Mutating a nanobody against a HypC/HybG/HupF family chaperone

The target was a HypC/HybG/HupF family hydrogenase formation chaperone from Bacillota.

Target sequence: MCLGVPGMIVEVSPEDHTAVIETFGVRQKINTFLVGEVSLGEYVMVHTGYAIEKIDLEEAQERIKLWEELLAHEGFGEVPRPADSEGAN

Starting nanobody, numbered sequentially rather than by an antibody scheme: EVQLVESGGGLVQPGRSLTLSCAASGSPVSKNINGWYRQAPGKQRELVAAILGTIINYADSVKGRFTISRDNAKNSIYLQMNSLRPEDTALYYCARNSRENMDKTYWGQGTQVTVSS

Backbone model:
């Protein structure tokens, strides 16, 4: 039901119950209240700005691969790049 | 202004049960992230249980023994603690994180739970 996005913790703010995750090269500030204390390098699933589950490395890799496949499929084989000047063949 | 008032703490023997209550004022419990944290002497405050809508999370040390619940009509959250152990001894805090300001966590005053023979 709830589709979370996996991310790696790259910054922690424990007093605020917030952290920054990195997913596919993009950083996002998230709230950690639901999962408690997090540490640098841990992986979490995030929904609507909130960490909803801590996951281990193996599960994170599986979830990241699933998301890569979903993003490629949703883009129908075309994933926009920040620079669209790619000189395609 | 958000106010969170805990109750239900006390001294109990190992293996017994205890129910903590948290009466909230201000915005509805259904629109916020609510939970219970605890702090034992000399340790950092740690998550016990939290609830957001239908999403519930428990610390590993309490899974299967503790249950968090919410009563929207009474604007309250509860923590049912079964099979209590001496290591559950702590000051238990009701906590809320506003979905409108994720950087702000509100805390109650805490209620002491002591599990001892």
């Amino acid at each position: 039901m709830c589709l979370g996005v996996p991310g790696m913790i790259v910054e922690v703010s424990p007093e605020d119950h917030t952290a920054v995750i990195e997913t596919f090269g993009v950083r996002q500030k998230i709230n950690t209240f639901l999962v408690g204390e997090v540490s640098l390098g841990e992986y979490v699933m995030v929904h609507t700005g909130y960490a909803i589950e801590k996951i281990d490395l193996e599960e994170a890799q599986e979830r990241i691969k699933l998301w890569e496949e979903l993003l490629a499929h949703e883009g129908f084989g075309e994933v926009p790049r920040p620079a669209d000047s790619e000189g395609a063949n | 202004e958000v106010q969170l008032v805990e109750s239900g703490g006390g001294l109990v023997q190992p293996g017994r049960s205890l129910t903590l209550s948290c009466a909230a004022s201000g915005s509805p419990v259904s629109k916020n992230i609510n939970g219970w944290y605890r702090q034992a002497p000399g340790k950092q405050r740690e998550l016990v249980a939290a609830i957001l809508g239908t999403i519930i999370n428990y610390a590993d040390s309490v899974k299967g023994r503790f249950t968090i619940s919410r009563d929207n009509a009474k604007n309250s959250i509860y923590l049912q603690m079964n099979s209590l152990r001496p290591e559950d001894t702590a000051l238990y805090y009701c906590a809320r994180n506003s979905r409108e300001n994720m950087d702000k966590t509100y805390w109650g005053q805490g209620t002491q739970v002591t599990v001892s023979s």

All structures and outcomes here came from computational prediction, and none was confirmed by experiment.

1. A95N/M102S/D103W ranked far lower than the starting design, which remained the incumbent. In the binder's CDR3, Ala95 had rested against target Phe33, Met102 had lain along target Thr18, Ile30 and Asn31, and Asp103 had formed a salt bridge with target Lys29. The candidate could not be placed reliably, perhaps because polar side chains replaced hydrophobic ones.

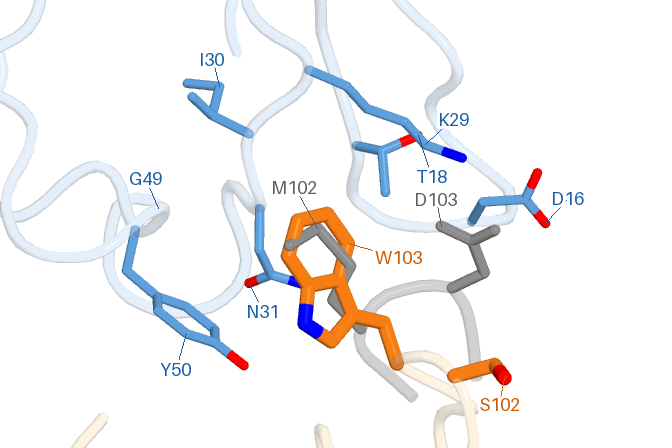
D103W and M102S overlaid on the earlier pose, with old side chains gray, new ones orange, and target residues including Thr18, Lys29, Ile30 and Asn31 blue. Dashes in these pictures mark polar contacts in a single prediction; the discussion ignores those that don't recur across predictions.

2. I55L/D103Q was computed to be unfavorable. It reshaped the CDR2 side chain touching target Ile52 and removed the charge facing target Lys29. The resulting pose was uncertain, and the two effects could not be separated.

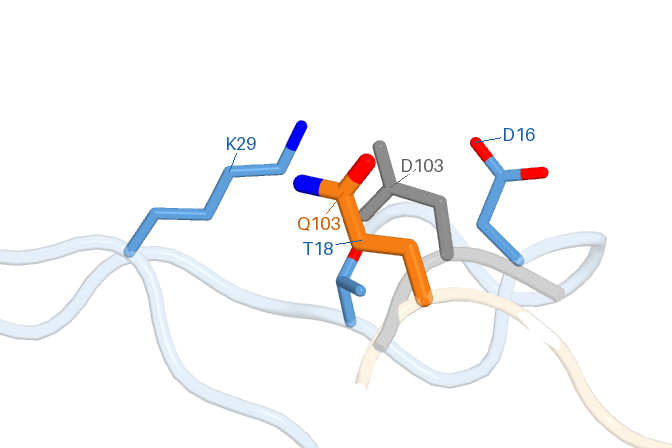
D103Q beside target Asp16, Thr18 and Lys29.

3. N34D/S98F was predicted to be tolerated, but was not carried forward. Before and after, binder positions 34 and 98 only grazed target Phe33 and Tyr50, respectively. Some packing disappeared elsewhere, including that of binder Leu52 on target Leu34, at no evident net cost.

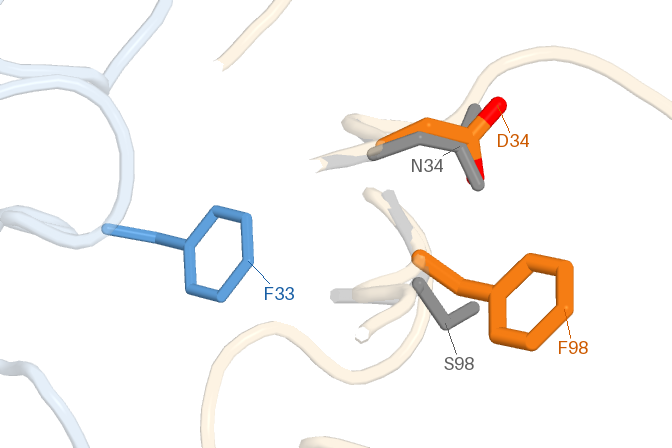
S98F and N34D with target Phe33.

4. N57V/R96L ranked far lower. Binder Asn57 in CDR2 had hydrogen-bonded to the backbone of target Leu34, whereas binder Arg96 had hardly reached target Phe33. Valine's side chain cannot make that bond, a plausible reason why no dependable complex emerged.

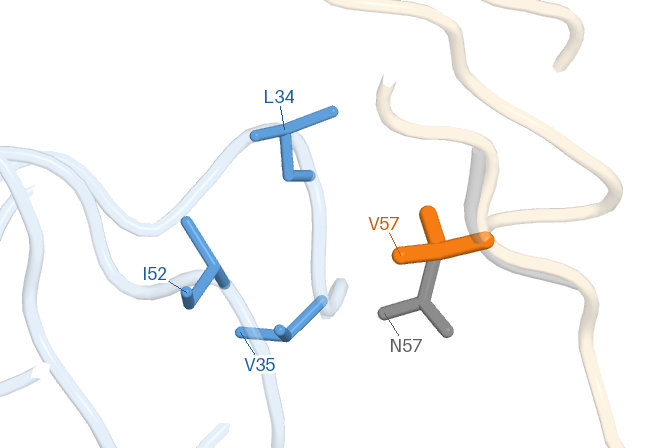
N57V overlaid on the earlier pose, with target Leu34, Val35 and Ile52.

5. G35Y/D103N was predicted to be severely damaging, leaving the binding mode unresolved. Binder Gly35 in CDR1 had sat at the edge of target Phe33, where a tyrosine may have lacked room. The accompanying mutation neutralized the partner of target Lys29.

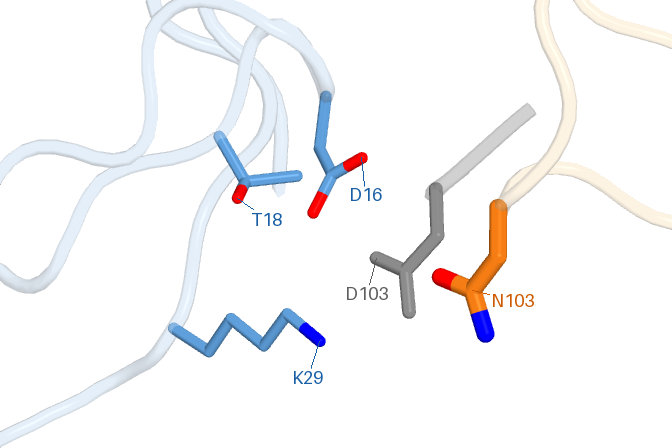
D103N overlaid on the earlier pose, with target Asp16, Thr18 and Lys29.

6. With L52I/R99F/T105V, the candidate ranked far lower and had no trustworthy placement. Binder Leu52 had touched target Leu34, binder Arg99 had skimmed target Thr48 and Tyr50, and binder Thr105 had contacted target His17 and Phe33, hydrogen-bonding to the histidine. Branching, charge and a hydroxyl all changed together, obscuring the cause.

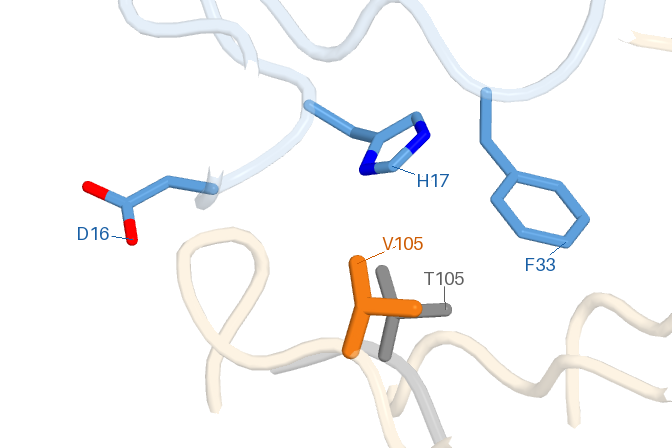
T105V beside target Asp16, His17 and Phe33.

7. G35R/D103I was computed to be strongly unfavorable. Again a large side chain replaced the binder glycine beside target Phe33 while the acid facing target Lys29 was removed. Crowding was a possible cause, though the model was too uncertain to show it.

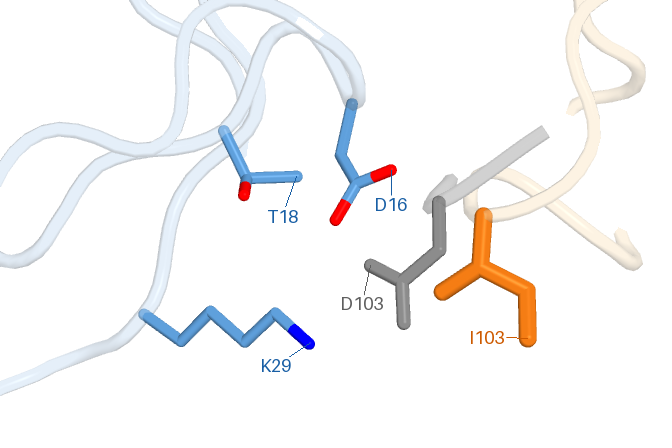
D103I overlaid on the earlier pose, with target Asp16, Thr18 and Lys29.

8. I33Q/D103Y ranked about level with the incumbent and was not kept. Binder Gln33 in CDR1 preserved isoleucine's packing against target Phe33, Leu34 and Tyr50 and added a hydrogen bond to target Asn31. Binder Tyr103 exchanged the salt bridge for packing against target Thr18 and Lys29. The salt bridge thus appeared replaceable, at least alongside these new contacts.

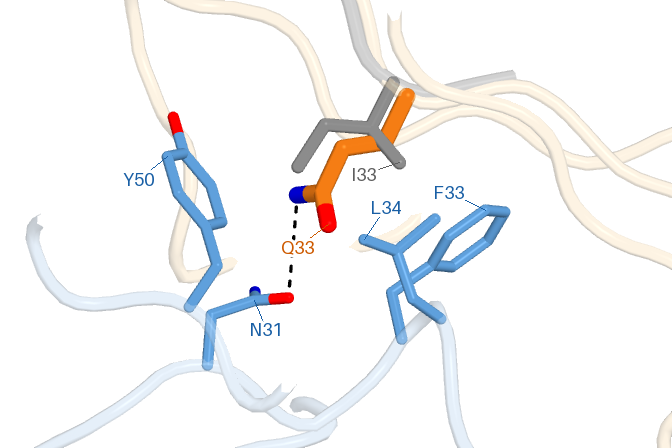
I33Q among target Asn31, Phe33, Leu34 and Tyr50.

9. L52W/S98D/N101D ranked higher and became the incumbent. Where binder Leu52 had reached only target Leu34, Trp52 also covered target His47, Tyr50 and Ile52, suggesting that a broad indole suited this aromatic and aliphatic patch. Binder Asp98 made a backbone hydrogen bond to target Tyr50, while binder Asp101 had no lasting contact. Elsewhere, binder Asn57 gained a bond to the backbone of target Ile52, and binder Thr105 let go of target His17. Tryptophan was the likeliest contributor, but was not tested alone.

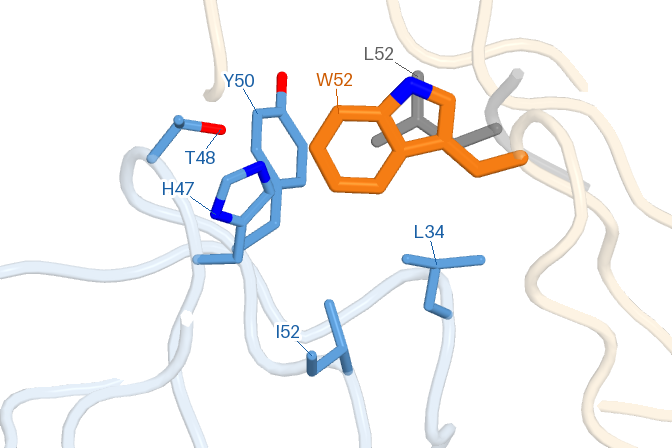
L52W with target Leu34, His47, Thr48, Tyr50 and Ile52.

10. K31S/I33P was predicted to be advantageous and was carried forward. Binder Pro33 met the same target residues as isoleucine had (Phe33, Leu34 and Tyr50), and binder position 31 still made no stable contact. Binder Met102 picked up target Gly49, while binder Trp52 lost target Ile52. Proline may have stiffened CDR1 while keeping a nonpolar surface, but the contacts did not clearly explain the gain.

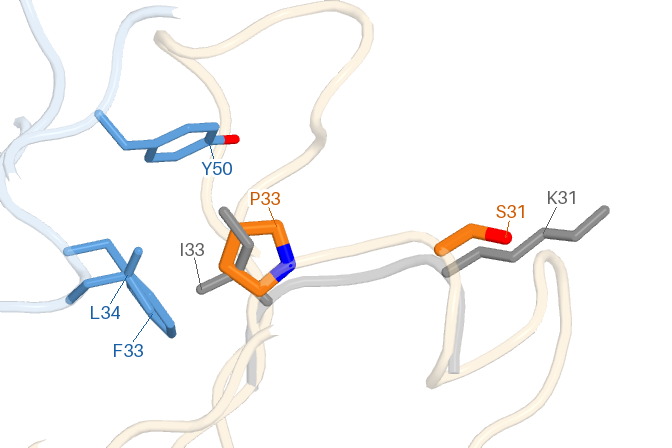
I33P and K31S with target Phe33, Leu34 and Tyr50.

11. N57D/A95R/R96D ranked far lower than the new incumbent and gave no credible pose. Binder Asn57 had bonded to the backbone of target Leu34 and Ile52, and aspartate lacks its hydrogen-bond donor. Arginine at binder position 95 brought bulk and charge where alanine had fitted against target Phe33, and the neighboring charge was reversed. Any of these could have contributed.

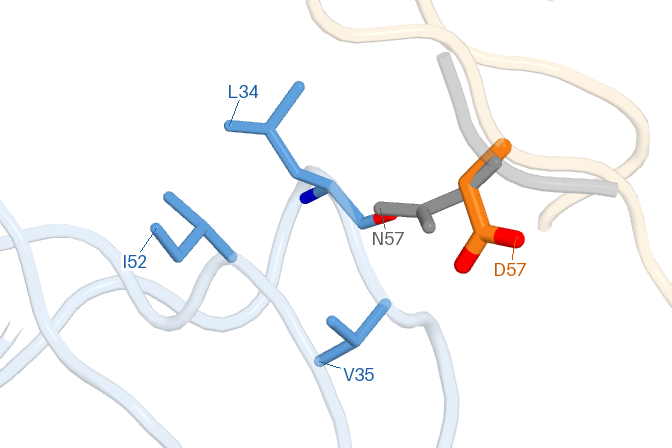
N57D beside target Leu34, Val35 and Ile52.

12. P33F/N57L was predicted to be highly damaging. An aromatic ring replaced the binder's compact proline against target Phe33, Leu34 and Tyr50, and leucine removed the amide that had bonded to the target backbone. With the new geometry in doubt, crowding and lost hydrogen bonds remained inferences.

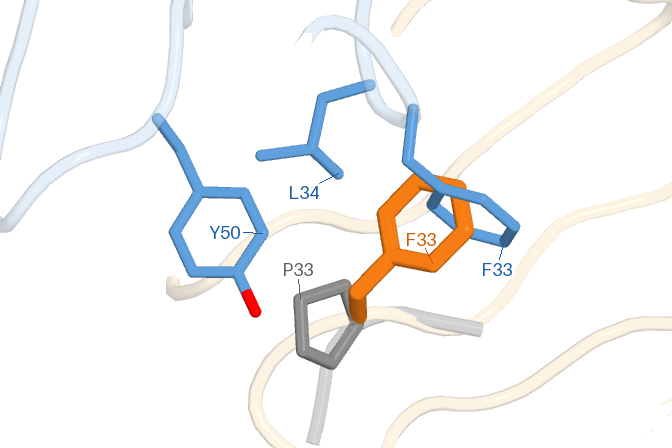
P33F overlaid on the earlier pose, with target Phe33, Leu34 and Tyr50.

13. For W52P/T105L, the computed effect was strongly unfavorable, and no reliable arrangement was found. Proline probably could not span target Leu34, His47 and Tyr50 as binder Trp52 had, and may have distorted CDR2. Leucine also enlarged binder position 105, next to target Phe33.

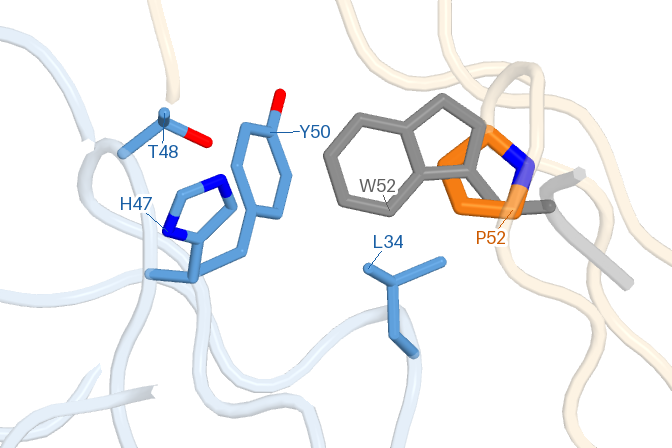
W52P with target Leu34, His47, Thr48 and Tyr50.

14. N34Q/K104T ranked higher and replaced the incumbent. Binder Gln34, like asparagine before it, merely brushed target Phe33, and neither residue at binder position 104 held a steady contact. Binder Trp52 regained its packing against target Ile52, so the benefit may have been indirect. The mutated residues' own contacts offered no explanation.

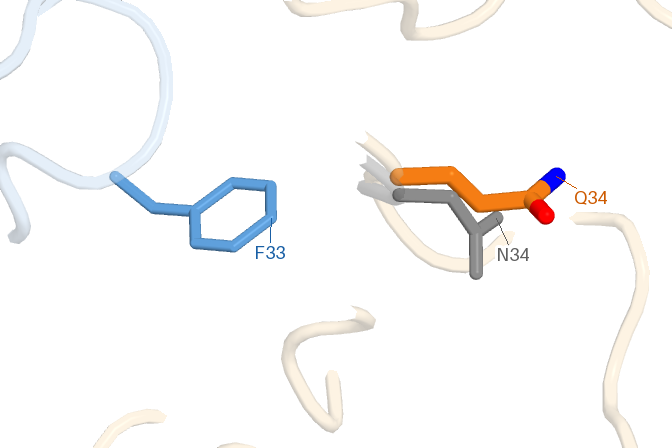
N34Q with target Phe33.

15. Q34F/N97W was computed to be markedly unfavorable. Binder Asn97 in CDR3 had packed against target Phe33 and Tyr50 and hydrogen-bonded to the tyrosine. Tryptophan kept the packing and reached target Asn31 but lost the bond, and binder Thr105 parted from target Phe33. Binder Phe34 remained marginal to the interface. Added bulk seemed a poor substitute for a small polar fit.

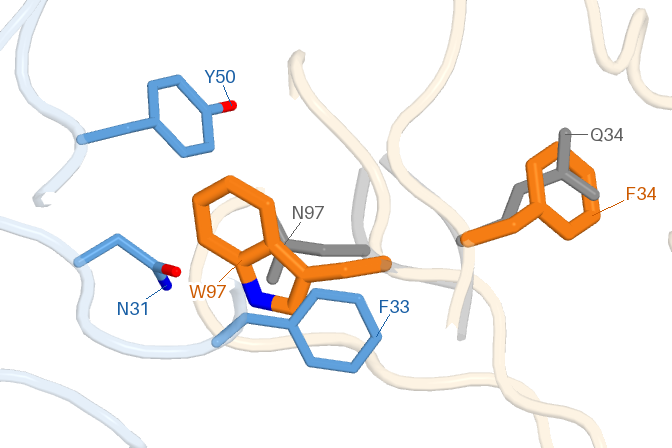
N97W and Q34F with target Asn31, Phe33 and Tyr50.

16. G35K/N97L ranked far lower. Binder Leu97 retained the aromatic contacts without the hydrogen bond to target Tyr50, although binder Arg99 and Asp103 now bonded to that residue. Unlike glycine, binder Lys35 packed against target Phe33 and bonded to its backbone. Meanwhile binder Tyr37 lost its own bond there and its contact with target His17. The new interactions appeared to displace better ones.

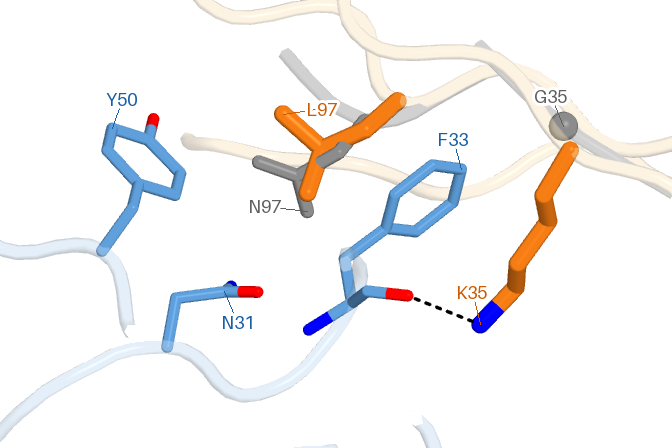
N97L and G35K with target Asn31, Phe33 and Tyr50.

17. Q34M/W52M was predicted to be damaging. Binder Met52 kept target Leu34 and Tyr50 but gave up target His47 and Ile52, and binder Pro33 lost target Leu34. Binder position 34 still scarcely met target Phe33. A flexible, narrower methionine probably covered the patch less well than the indole.

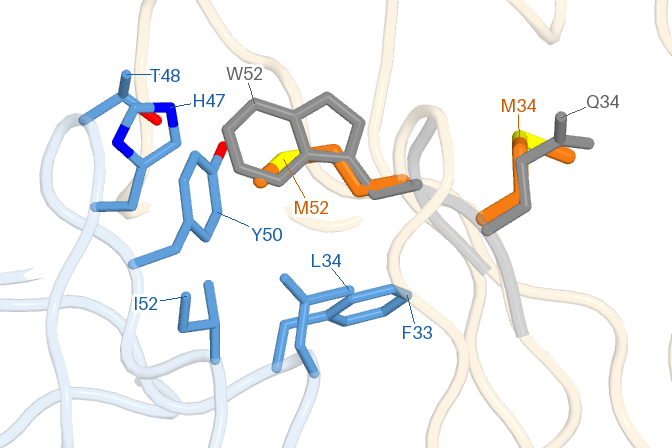
W52M and Q34M with target Phe33, Leu34, His47, Thr48, Tyr50 and Ile52.

Candidate 14 was the best overall, carrying K31S/I33P/N34Q/L52W/S98D/N101D/K104T. It ranked far higher than the starting design, and its interface was predicted with confidence.

Final sequence: EVQLVESGGGLVQPGRSLTLSCAASGSPVSSNPQGWYRQAPGKQRELVAAIWGTIINYADSVKGRFTISRDNAKNSIYLQMNSLRPEDTALYYCARNDREDMDTTYWGQGTQVTVSS

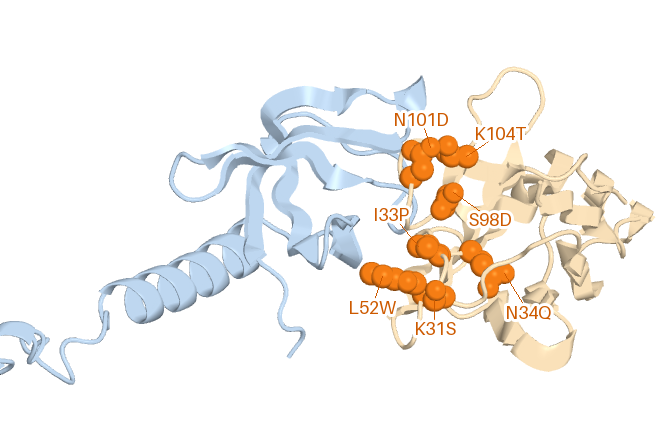
The final complex, with the target pale blue, the binder pale orange and side chains that differ from the start as orange spheres.

The predictions favored a binder that surrounded target Phe33, Leu34 and Tyr50. On the binder, that meant a broad aromatic at 52, a modestly sized residue such as proline at 33, and asparagines at 57 and 97 to hydrogen-bond with the target's backbone and Tyr50, respectively. The binder's unmutated framework residues Tyr37, Leu47 and Trp107 extended the interface, as did its Ile55, Met102 and Thr105. Opposite target Lys29, aspartate or possibly tyrosine served.

The predictions disfavored enlarging binder Gly35 or Ala95 beside target Phe33, replacing binder Asn57 or Asn97, and shrinking binder Trp52. Every candidate combined mutations, so these preferences were inferred from recurring patterns rather than isolated effects.